Designing a small helical binder for an Oxalobacteraceae chemotaxis protein

The target is a chemotaxis protein from Oxalobacteraceae, possibly a single domain of it.

Target sequence: MPTKTMLQELKRLLLDTASGGSRQLTEVESDLVQTNILLGEAIGKLGTSFMELHRAVQMQQTILEGLMNGSGEINSESIEQLKDTQGQVSHYVNAAVTGLQFQDMTSQLLERIVRRVIGLREALGVLSANSFEIVPEQGQSNDELQELLASTVQAMEERLTVLDSGLWKAVRQTRMESGDIELF

Starting binder: NKLKKLFNKLKKLYKKFEKKYAKLMKKQKELNKRYNEEAESGDDDDDVRRARKDFKKLRKDFKDLIQDFYKEQLEIVDEIIKELEKEKKK

In silico complex, binder last:
Amino acid sequence: MPTKTMLQELKRLLLDTASGGSRQLTEVESDLVQTNILLGEAIGKLGTSFMELHRAVQMQQTILEGLMNGSGEINSESIEQLKDTQGQVSHYVNAAVTGLQFQDMTSQLLERIVRRVIGLREALGVLSANSFEIVPEQGQSNDELQELLASTVQAMEERLTVLDSGLWKAVRQTRMESGDIELF
Amino acid sequence: NKLKKLFNKLKKLYKKFEKKYAKLMKKQKELNKRYNEEAESGDDDDDVRRARKDFKKLRKDFKDLIQDFYKEQLEIVDEIIKELEKEKKK
């Protein structure tokens, strides 16, 4: 017969696991939604930006060839046309770099999601392994069961704490170390 | 004369940029093929992690290529515009 203390520890274990797991799954869902948005934007923009950059470069070369071989006049209109192509080059360079940055951020968010899934799966693995060690038919003493439940609660709390802190630290460290955003 | 030198310098830059861009596109295709083959033949976490590192470096190489190109291209085009303004006033 389990003691009242053992039932209280079991109830605490179940509630902590359900609450912690539910919180982590909610965070995973949020990260997935954000990742899908970022991925859609990045994929669509990169191919277009490179194609438009190439077109702008070709237009600029055509204008310059005309000016150098005498088929075009050097006047305010031709200079303005050249400045307009340079504006297009600048625009599509910025768009291409922005697209590469979004792909990097999408990859970082995906890595966060995978780490949370693995961590939660490991936490549930501890719960499963320790639950299999509950074998009342073999005559486990109440002291043995109480020690098993207490160690399980402690192990679960430690793993959930690492999930809450480890994923957050990894994101902050990547942002500070990347410098890619600063160089953008 | 000076305009012709600047135009030739810019033309050479565009040729260099296109050549480097084609090399990076070829590298991207090789990485995509490797990643797809590894996914089909079996899961090795070290191989998947290496592929992700390779793609991160590839994106950095694309970014560096575009930024290095634009920095030099902007300088040359600014000089060309300045010389064209001088020729217009003659």

Every structure and every effect on binding described here is computed, not measured.

Problem: What do p.Leu3Val and p.Leu74Val do to the binder? Its Leu3 rests on target Met68, and its Leu74 grazes target Gln86.

Solution: Predicted affinity is about the same, so the starting binder stays. Both valines keep these contacts, suggesting that leucine's extra carbon adds little here.

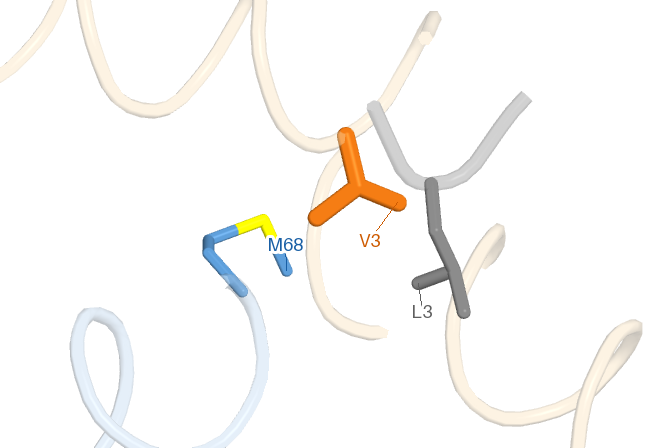
The p.Leu3Val change beside target Met68, with the old side chain gray, the new one orange and target residues blue. In every panel, a dashed line is a polar contact in that particular model; the text counts only contacts that most of the models share.

Problem: Neither Ala39 nor Arg52 of the binder has a steady target contact. How do p.Ala39His and p.Arg52Phe fare?

Solution: The variant ranks about level and is set aside. His39 finds no lasting partner, while Phe52 lies against target Ser107, Leu110 and Glu111 without an evident benefit.

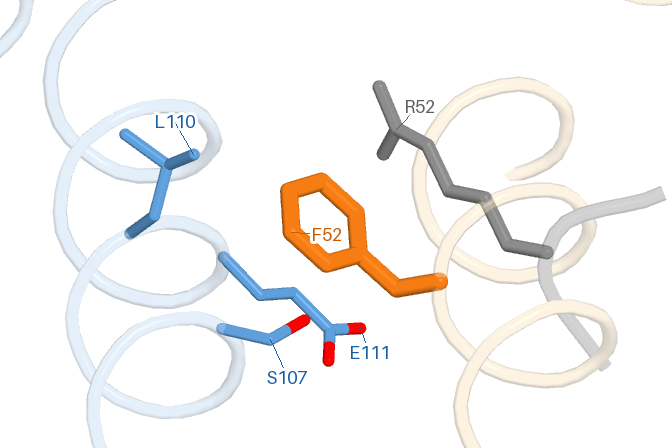
The p.Arg52Phe change with target Ser107, Leu110 and Glu111.

Problem: Binder Ala51, like Arg52, lacks a stable partner on the target. What happens with p.Ala51Met and p.Arg52Phe?

Solution: Computed binding hardly moves, and neither change is kept. Met51 meets target Val33, Asn36 and Ile37, and Phe52 covers Asn36, Ser107, Leu110 and Glu111. More contact does not automatically improve a prediction.

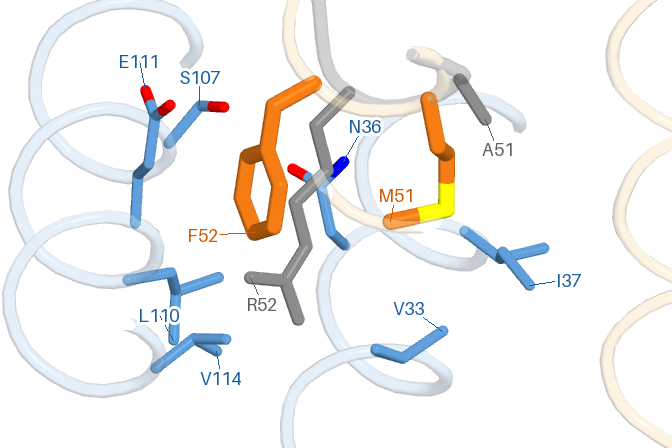
The p.Ala51Met and p.Arg52Phe changes near target Val33, Asn36, Ile37 and Leu110, with the old binder overlaid on the new pose.

Problem: What about p.Ala39His with p.Lys56Arg? Binder Ala39 has no steady contact, and Lys56 only brushes target Asp104.

Solution: The predicted effect is neutral, and the starting binder remains. His39 again stays free, and Arg56 merely skims target Asp104 and Ile181, probably too lightly to matter.

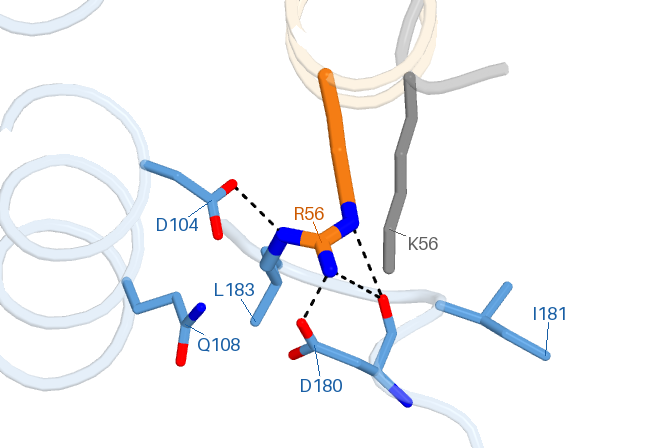
The p.Lys56Arg change near target Asp104 and Ile181.

Problem: Binder Glu18 grazes target His54, while Gln73 hydrogen-bonds to target Gln60 and Gln86. What follows from p.Glu18Leu and p.Gln73Asn?

Solution: The ranking holds steady, so both are dropped. Leu18 settles on target Phe50. The shorter Asn73 bonds only to Gln60, but binder Asp78 picks up Gln86, which may compensate.

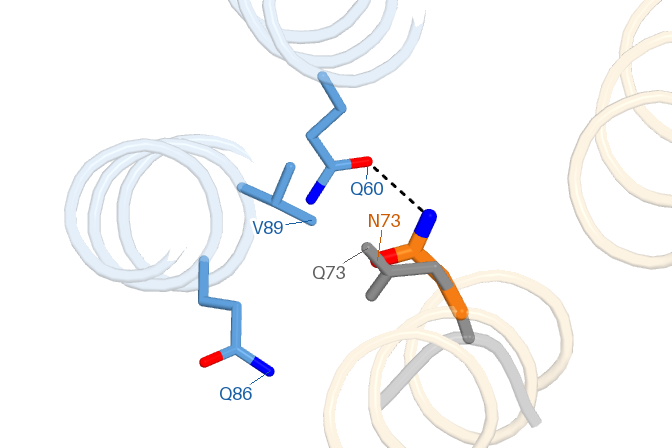
The p.Gln73Asn change with target Gln60, Gln86 and Val89.

Problem: How does p.Ile66Trp do alongside p.Gln73Asn? Binder Ile66 touches target Val93, and Gln73 bridges target Gln60 and Gln86.

Solution: Predicted affinity is similar, and the variant is not kept. Trp66 spreads across target Leu46, Ser49, Phe50, Leu53, Val93 and Ala96, a largely hydrophobic patch. However, Asn73 misses Gln86 and binder Tyr70 loses its hydrogen bond to target Ser90, so gains and losses may cancel.

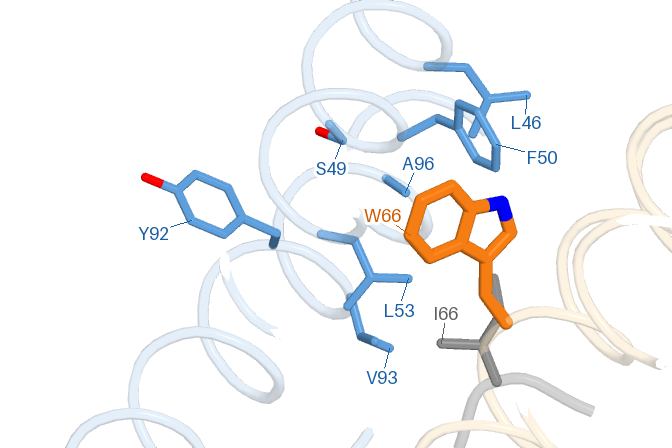
The p.Ile66Trp change among target Leu46, Phe50, Leu53, Val93 and Ala96.

Problem: Binder Phe7 lies on target Leu64, Glu65 and Met68, and Lys63 on target Val97. What do p.Phe7Tyr and p.Lys63Ala bring?

Solution: Computed binding stays about where it was, and neither is adopted. Tyr7 keeps the same partners. Ala63 gives up Val97 and just reaches target Leu100, so the lysine's contact seems dispensable.

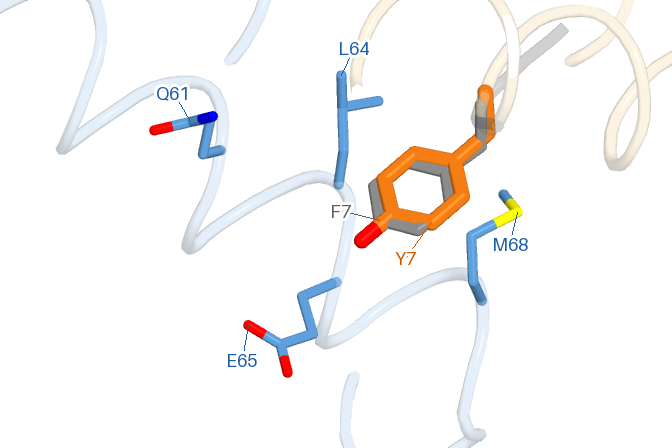
The p.Phe7Tyr change with target Gln61, Leu64, Glu65 and Met68.

Problem: What comes of p.Lys63Ala, p.Glu85Lys and p.Glu87Leu? Binder Lys63 touches target Val97, Glu85 touches target Ile79 and forms a salt bridge with Lys83, and Glu87 touches target Ile74.

Solution: The variant ranks much the same and is left behind. The pose shifts, Ala63 loses Val97, and Leu87 stays on Ile74. Lys85 keeps Ile79 but puts a positive charge near Lys83, suggesting that the salt bridge is not essential.

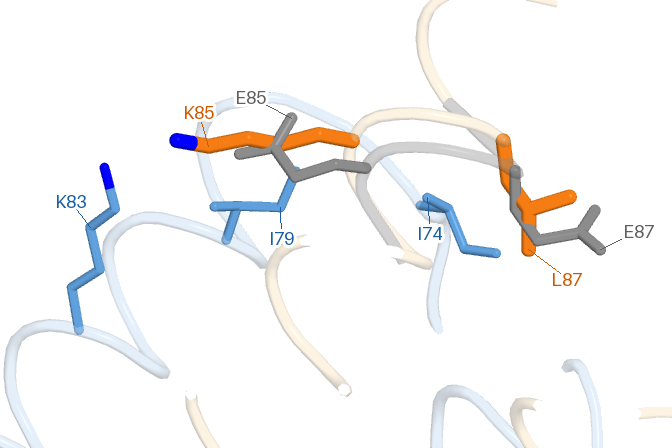
The p.Glu85Lys and p.Glu87Leu changes with target Ile74, Ile79 and Lys83.

Problem: Binder Leu10 skims target Gln60 and Leu64, Lys63 meets target Val97, and Tyr70 covers target Val89, Ser90 and Val93, hydrogen-bonding to Ser90. How do p.Leu10Ala, p.Lys63Glu and p.Tyr70Leu compare?

Solution: There is no clear predicted effect, so the starting binder stands. Ala10 and Leu70 hardly reach the target, and Glu63 moves onto target Leu100. In a shifted pose, binder Tyr14 gains target Gln60 and Leu64, perhaps offsetting the losses.

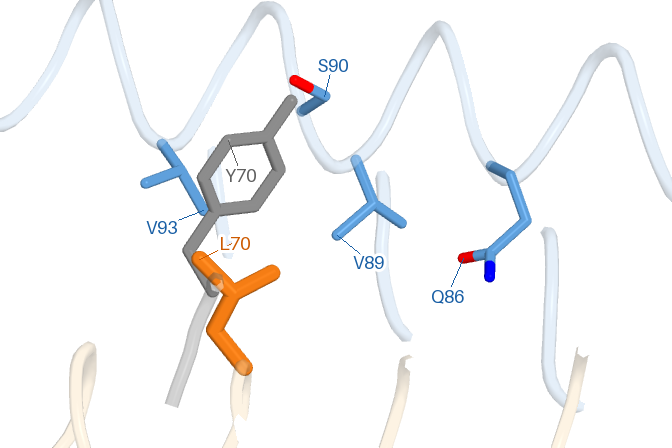
The p.Tyr70Leu change with target Val89, Ser90 and Val93.

Problem: What do p.Tyr14Phe, p.Gln73His and p.Glu85Lys do together? Binder Tyr14 rests on target Val57, Gln73 bonds to target Gln60 and Gln86, and Glu85 contacts target Ile79 and Lys83.

Solution: Predicted affinity is essentially unchanged, and nothing carries forward. Phe14 adds target His54, and Lys85 again sits near a like charge. His73 preserves both hydrogen bonds and touches Val57, so it appears a workable substitute for glutamine.

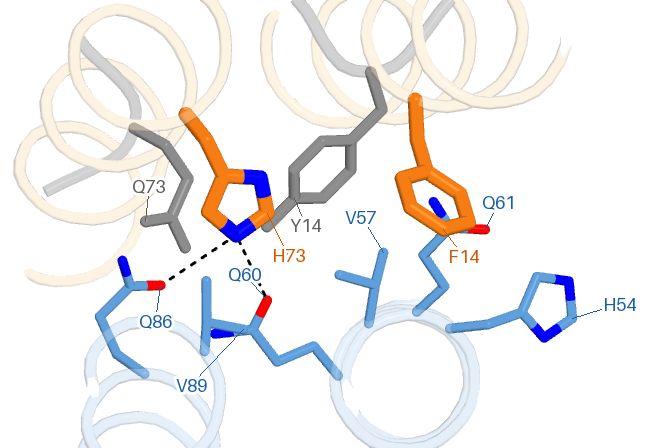
The p.Gln73His and p.Tyr14Phe changes with target His54, Val57, Gln60 and Gln86.

Problem: Binder Phe7 sits against target Leu64, Glu65 and Met68, while Lys11 brushes target Gln61 and Glu65. What is the effect of p.Phe7Glu and p.Lys11Tyr?

Solution: Computed binding is about level, and both are discarded. Tyr11 grazes Gln61. Glu7 still reaches Leu64 and Met68 despite the nearby negative charge of Glu65, so a ring seems optional here.

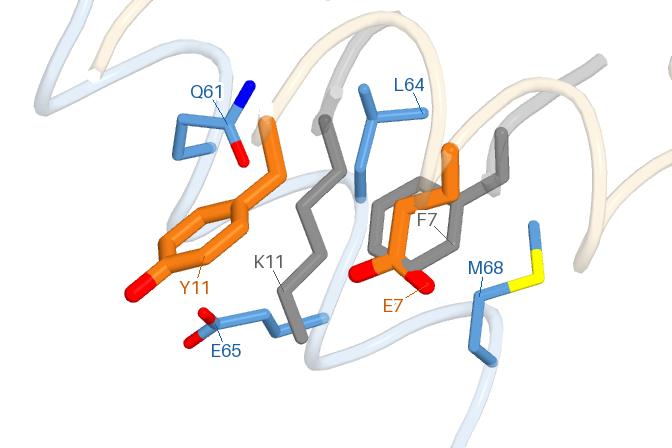
The p.Phe7Glu and p.Lys11Tyr changes with target Gln61, Leu64, Glu65 and Met68.

Problem: How does the binder respond to p.Tyr21Phe with p.Arg52Phe? Its Tyr21 leans on target Phe50, and its Arg52 has no steady partner.

Solution: Predicted affinity increases, making this the best design so far, and both changes carry forward. Phe21 contacts target Leu46 as well as Phe50, and Phe52 covers target Asn36, Leu110, Glu111 and Val114. Binder Asn32 also gains hydrogen bonds to the target backbone at Ile37 and Glu41. Removing the hydroxyl plausibly suits the oily surface around position 21. Phe52 brought no gain in earlier pairings, but Phe21 is not tested alone, so the credit belongs to the pair.

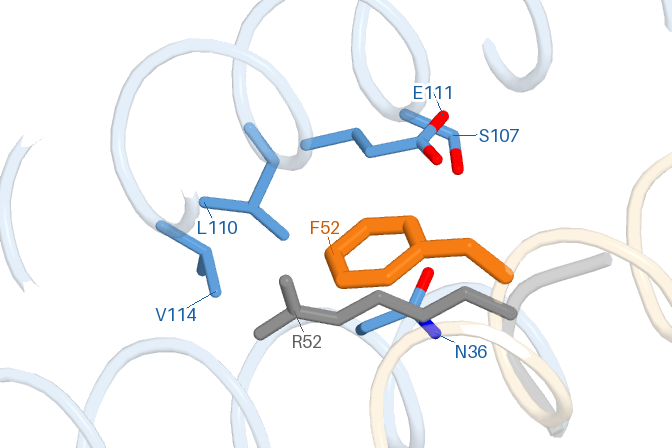
The p.Arg52Phe change with target Asn36, Leu110, Glu111 and Val114, with the old binder overlaid on the new pose.

Problem: In this design, binder Leu10 grazes target Gln60 and Leu64, Phe52 covers target Asn36, Leu110, Glu111 and Val114, and Gln67 brushes target Val97. What happens with p.Leu10Ile, p.Phe52Leu and p.Gln67Arg?

Solution: Computed binding goes down, and the changes are rejected. Ile10 and Arg67 sit more firmly on Leu64 and Val97, but Leu52 retains only Leu110 and Glu111. Binder Phe17 also loses target Phe50 and Leu53. That lost hydrophobic contact may matter, though no single change can be blamed.

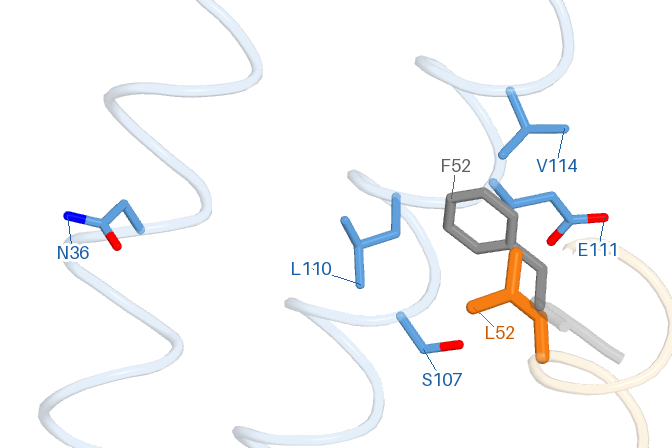
The p.Phe52Leu change with target Asn36, Leu110, Glu111 and Val114.

Problem: What about p.Phe52Met and p.Phe55Trp? Binder Phe52 spans target Asn36, Leu110, Glu111 and Val114, and Phe55 lies over target Gly40.

Solution: This variant ranks alongside the best design so far, which stays. Met52 keeps only the two partners that leucine did, and binder Asn32 loses its backbone bonds. Trp55 adds target Ile43, possibly compensating. A smaller footprint at position 52 therefore need not lower the ranking.

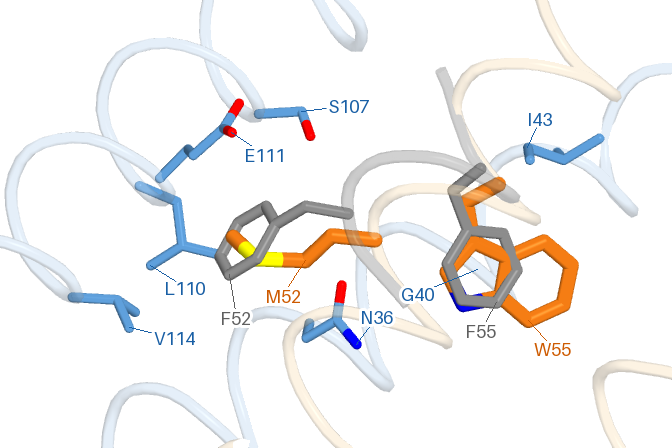
The p.Phe52Met and p.Phe55Trp changes with target Gly40, Ile43, Leu110 and Glu111.

Problem: Binder Phe7 now touches target Gln61, Leu64, Glu65 and Met68, Ala39 skims target Val33 and Ile37, and Ile66 meets target Val93. How do p.Phe7Tyr, p.Ala39His and p.Ile66Phe fare?

Solution: The predicted effect is positive, and all three join the best design so far. Tyr7 adds a hydrogen bond to Glu65. His39, which found no partner in earlier variants, lies against target Ser30, Val33, Gln34 and Ile37 and hydrogen-bonds to Gln34. Phe66 reaches target Leu46, Leu53, Val93 and Ala96, probably filling that nonpolar patch better than isoleucine. Their individual shares cannot be separated.

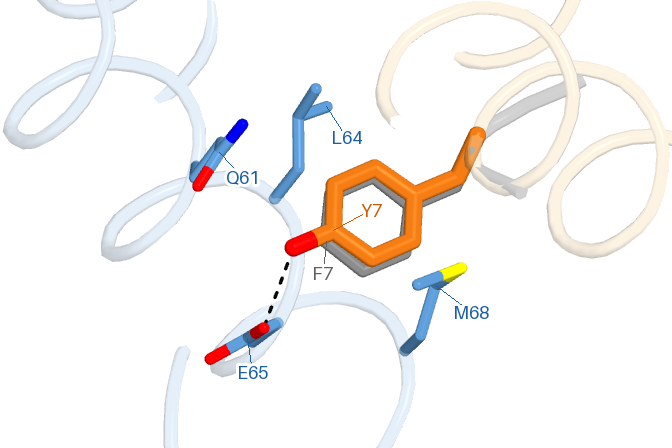
The p.Phe7Tyr change with target Gln61, Leu64, Glu65 and Met68.

Problem: What do p.Leu74Ile, p.Ile80Leu and p.Leu84Ile do? Binder Leu74 touches target Gln86, Ile80 touches target Leu64, and Leu84 touches target Leu67, Ile74 and Ile79.

Solution: Predicted affinity barely moves, and none is retained. Binder Ile74 only grazes Gln86, Leu80 keeps Leu64, and Ile84 holds just Ile79. This end of the interface seems tolerant of reshaped hydrophobic side chains.

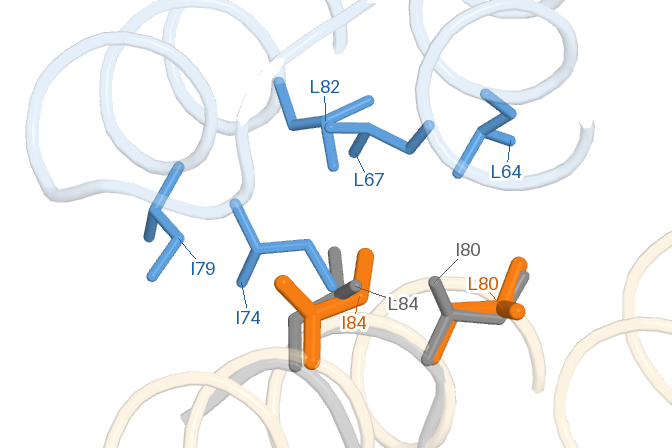
The p.Leu84Ile and p.Ile80Leu changes with target Leu64, Leu67, Ile74 and Ile79.

Problem: Binder Phe52 covers target Asn36, Leu110, Glu111 and Val114, Tyr70 engages target Val89, Ser90 and Val93, and Glu85 rests on target Ile79. What results from p.Phe52Trp, p.Tyr70Ala and p.Glu85Arg?

Solution: The variant ranks lower and is dropped. Trp52 trades Leu110 for target Val33, Ala70 keeps only Val93, and Arg85 leaves Ile79 and sits near positively charged target Lys83. The losses may add up, although Leu70 and Lys85 were tolerated earlier, leaving the cause uncertain.

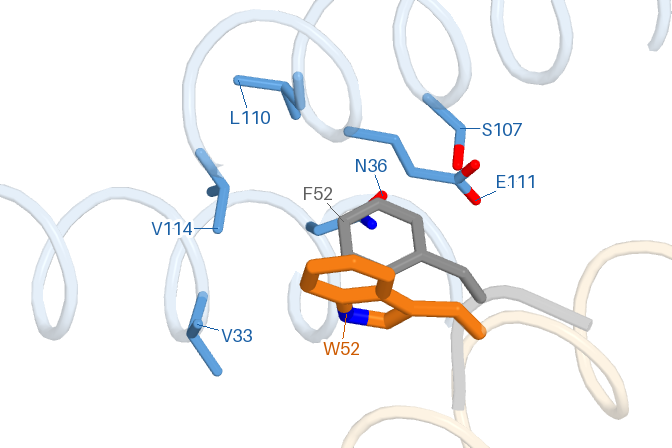
The p.Phe52Trp change with target Val33, Asn36, Leu110, Glu111 and Val114.

Problem: How do p.Tyr7Val and p.Phe62Tyr turn out? Binder Tyr7 contacts target Gln61, Leu64, Glu65 and Met68, bonding to Glu65, while Phe62 nestles against target Ile43, Leu46 and Leu100.

Solution: Predicted affinity decreases, so neither is kept. Val7 holds only Leu64 and Met68, Tyr62 loses Ile43, and binder Asn32 loses its backbone bonds. Since glutamate was tolerated at position 7 earlier, a polar hydroxyl in the greasy site at position 62 is a plausible cause, though it is not tested alone.

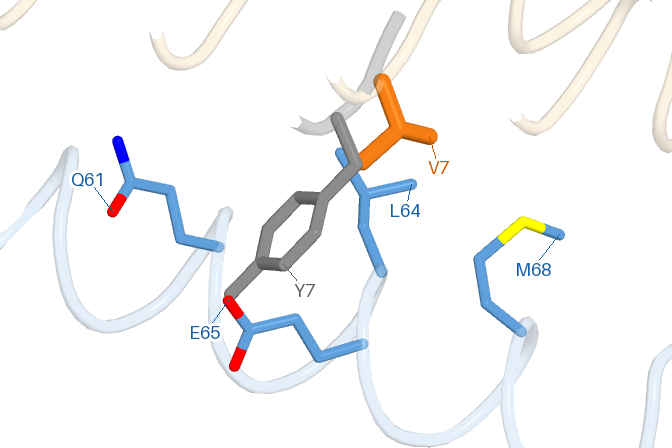
The p.Tyr7Val change with target Gln61, Leu64, Glu65 and Met68.

The best design overall carries p.Phe7Tyr, p.Tyr21Phe, p.Ala39His, p.Arg52Phe and p.Ile66Phe. It ranks higher than the starting binder, and its interface is predicted with confidence.

Final binder: NKLKKLYNKLKKLYKKFEKKFAKLMKKQKELNKRYNEEHESGDDDDDVRRAFKDFKKLRKDFKDLFQDFYKEQLEIVDEIIKELEKEKKK

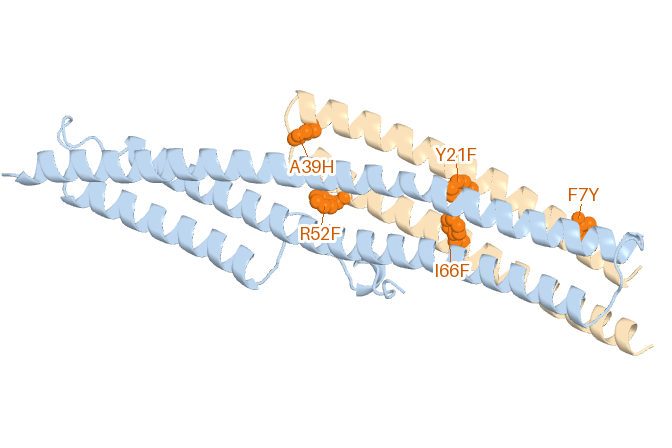
The final complex, with the target pale blue, the binder pale orange and side chains that differ from the start as orange spheres.

For this target, the predictions favor two binder helices with an aromatic, nonpolar center. Binder Phe17, Phe21, Phe62 and Phe66 together cover target Ile43, Leu46, Phe50, Leu53, Val93, Ala96 and Leu100. Farther along, Phe52 suits the patch around target Leu110 and Val114, while aliphatic side chains at binder positions 80 and 84 meet target Leu64 and Ile79.

Around that center, the favored design places hydrogen-bonding side chains: binder Tyr7 to target Glu65, His39 to Gln34, Asn32 to the backbone of Ile37 and Glu41, Arg59 to Gln103, Tyr70 to Ser90, and Gln73 to Gln60 and Gln86. Binder positions 3, 63 and 74 appear forgiving.

The predictions argue against combinations that thin out hydrophobic contact, such as those pairing Val7 with Tyr62, Ala70 with Trp52 and Arg85, or Leu52 with Ile10 and Arg67 in the binder. Because these changes come in groups, the warnings apply to the combinations more firmly than to any one residue.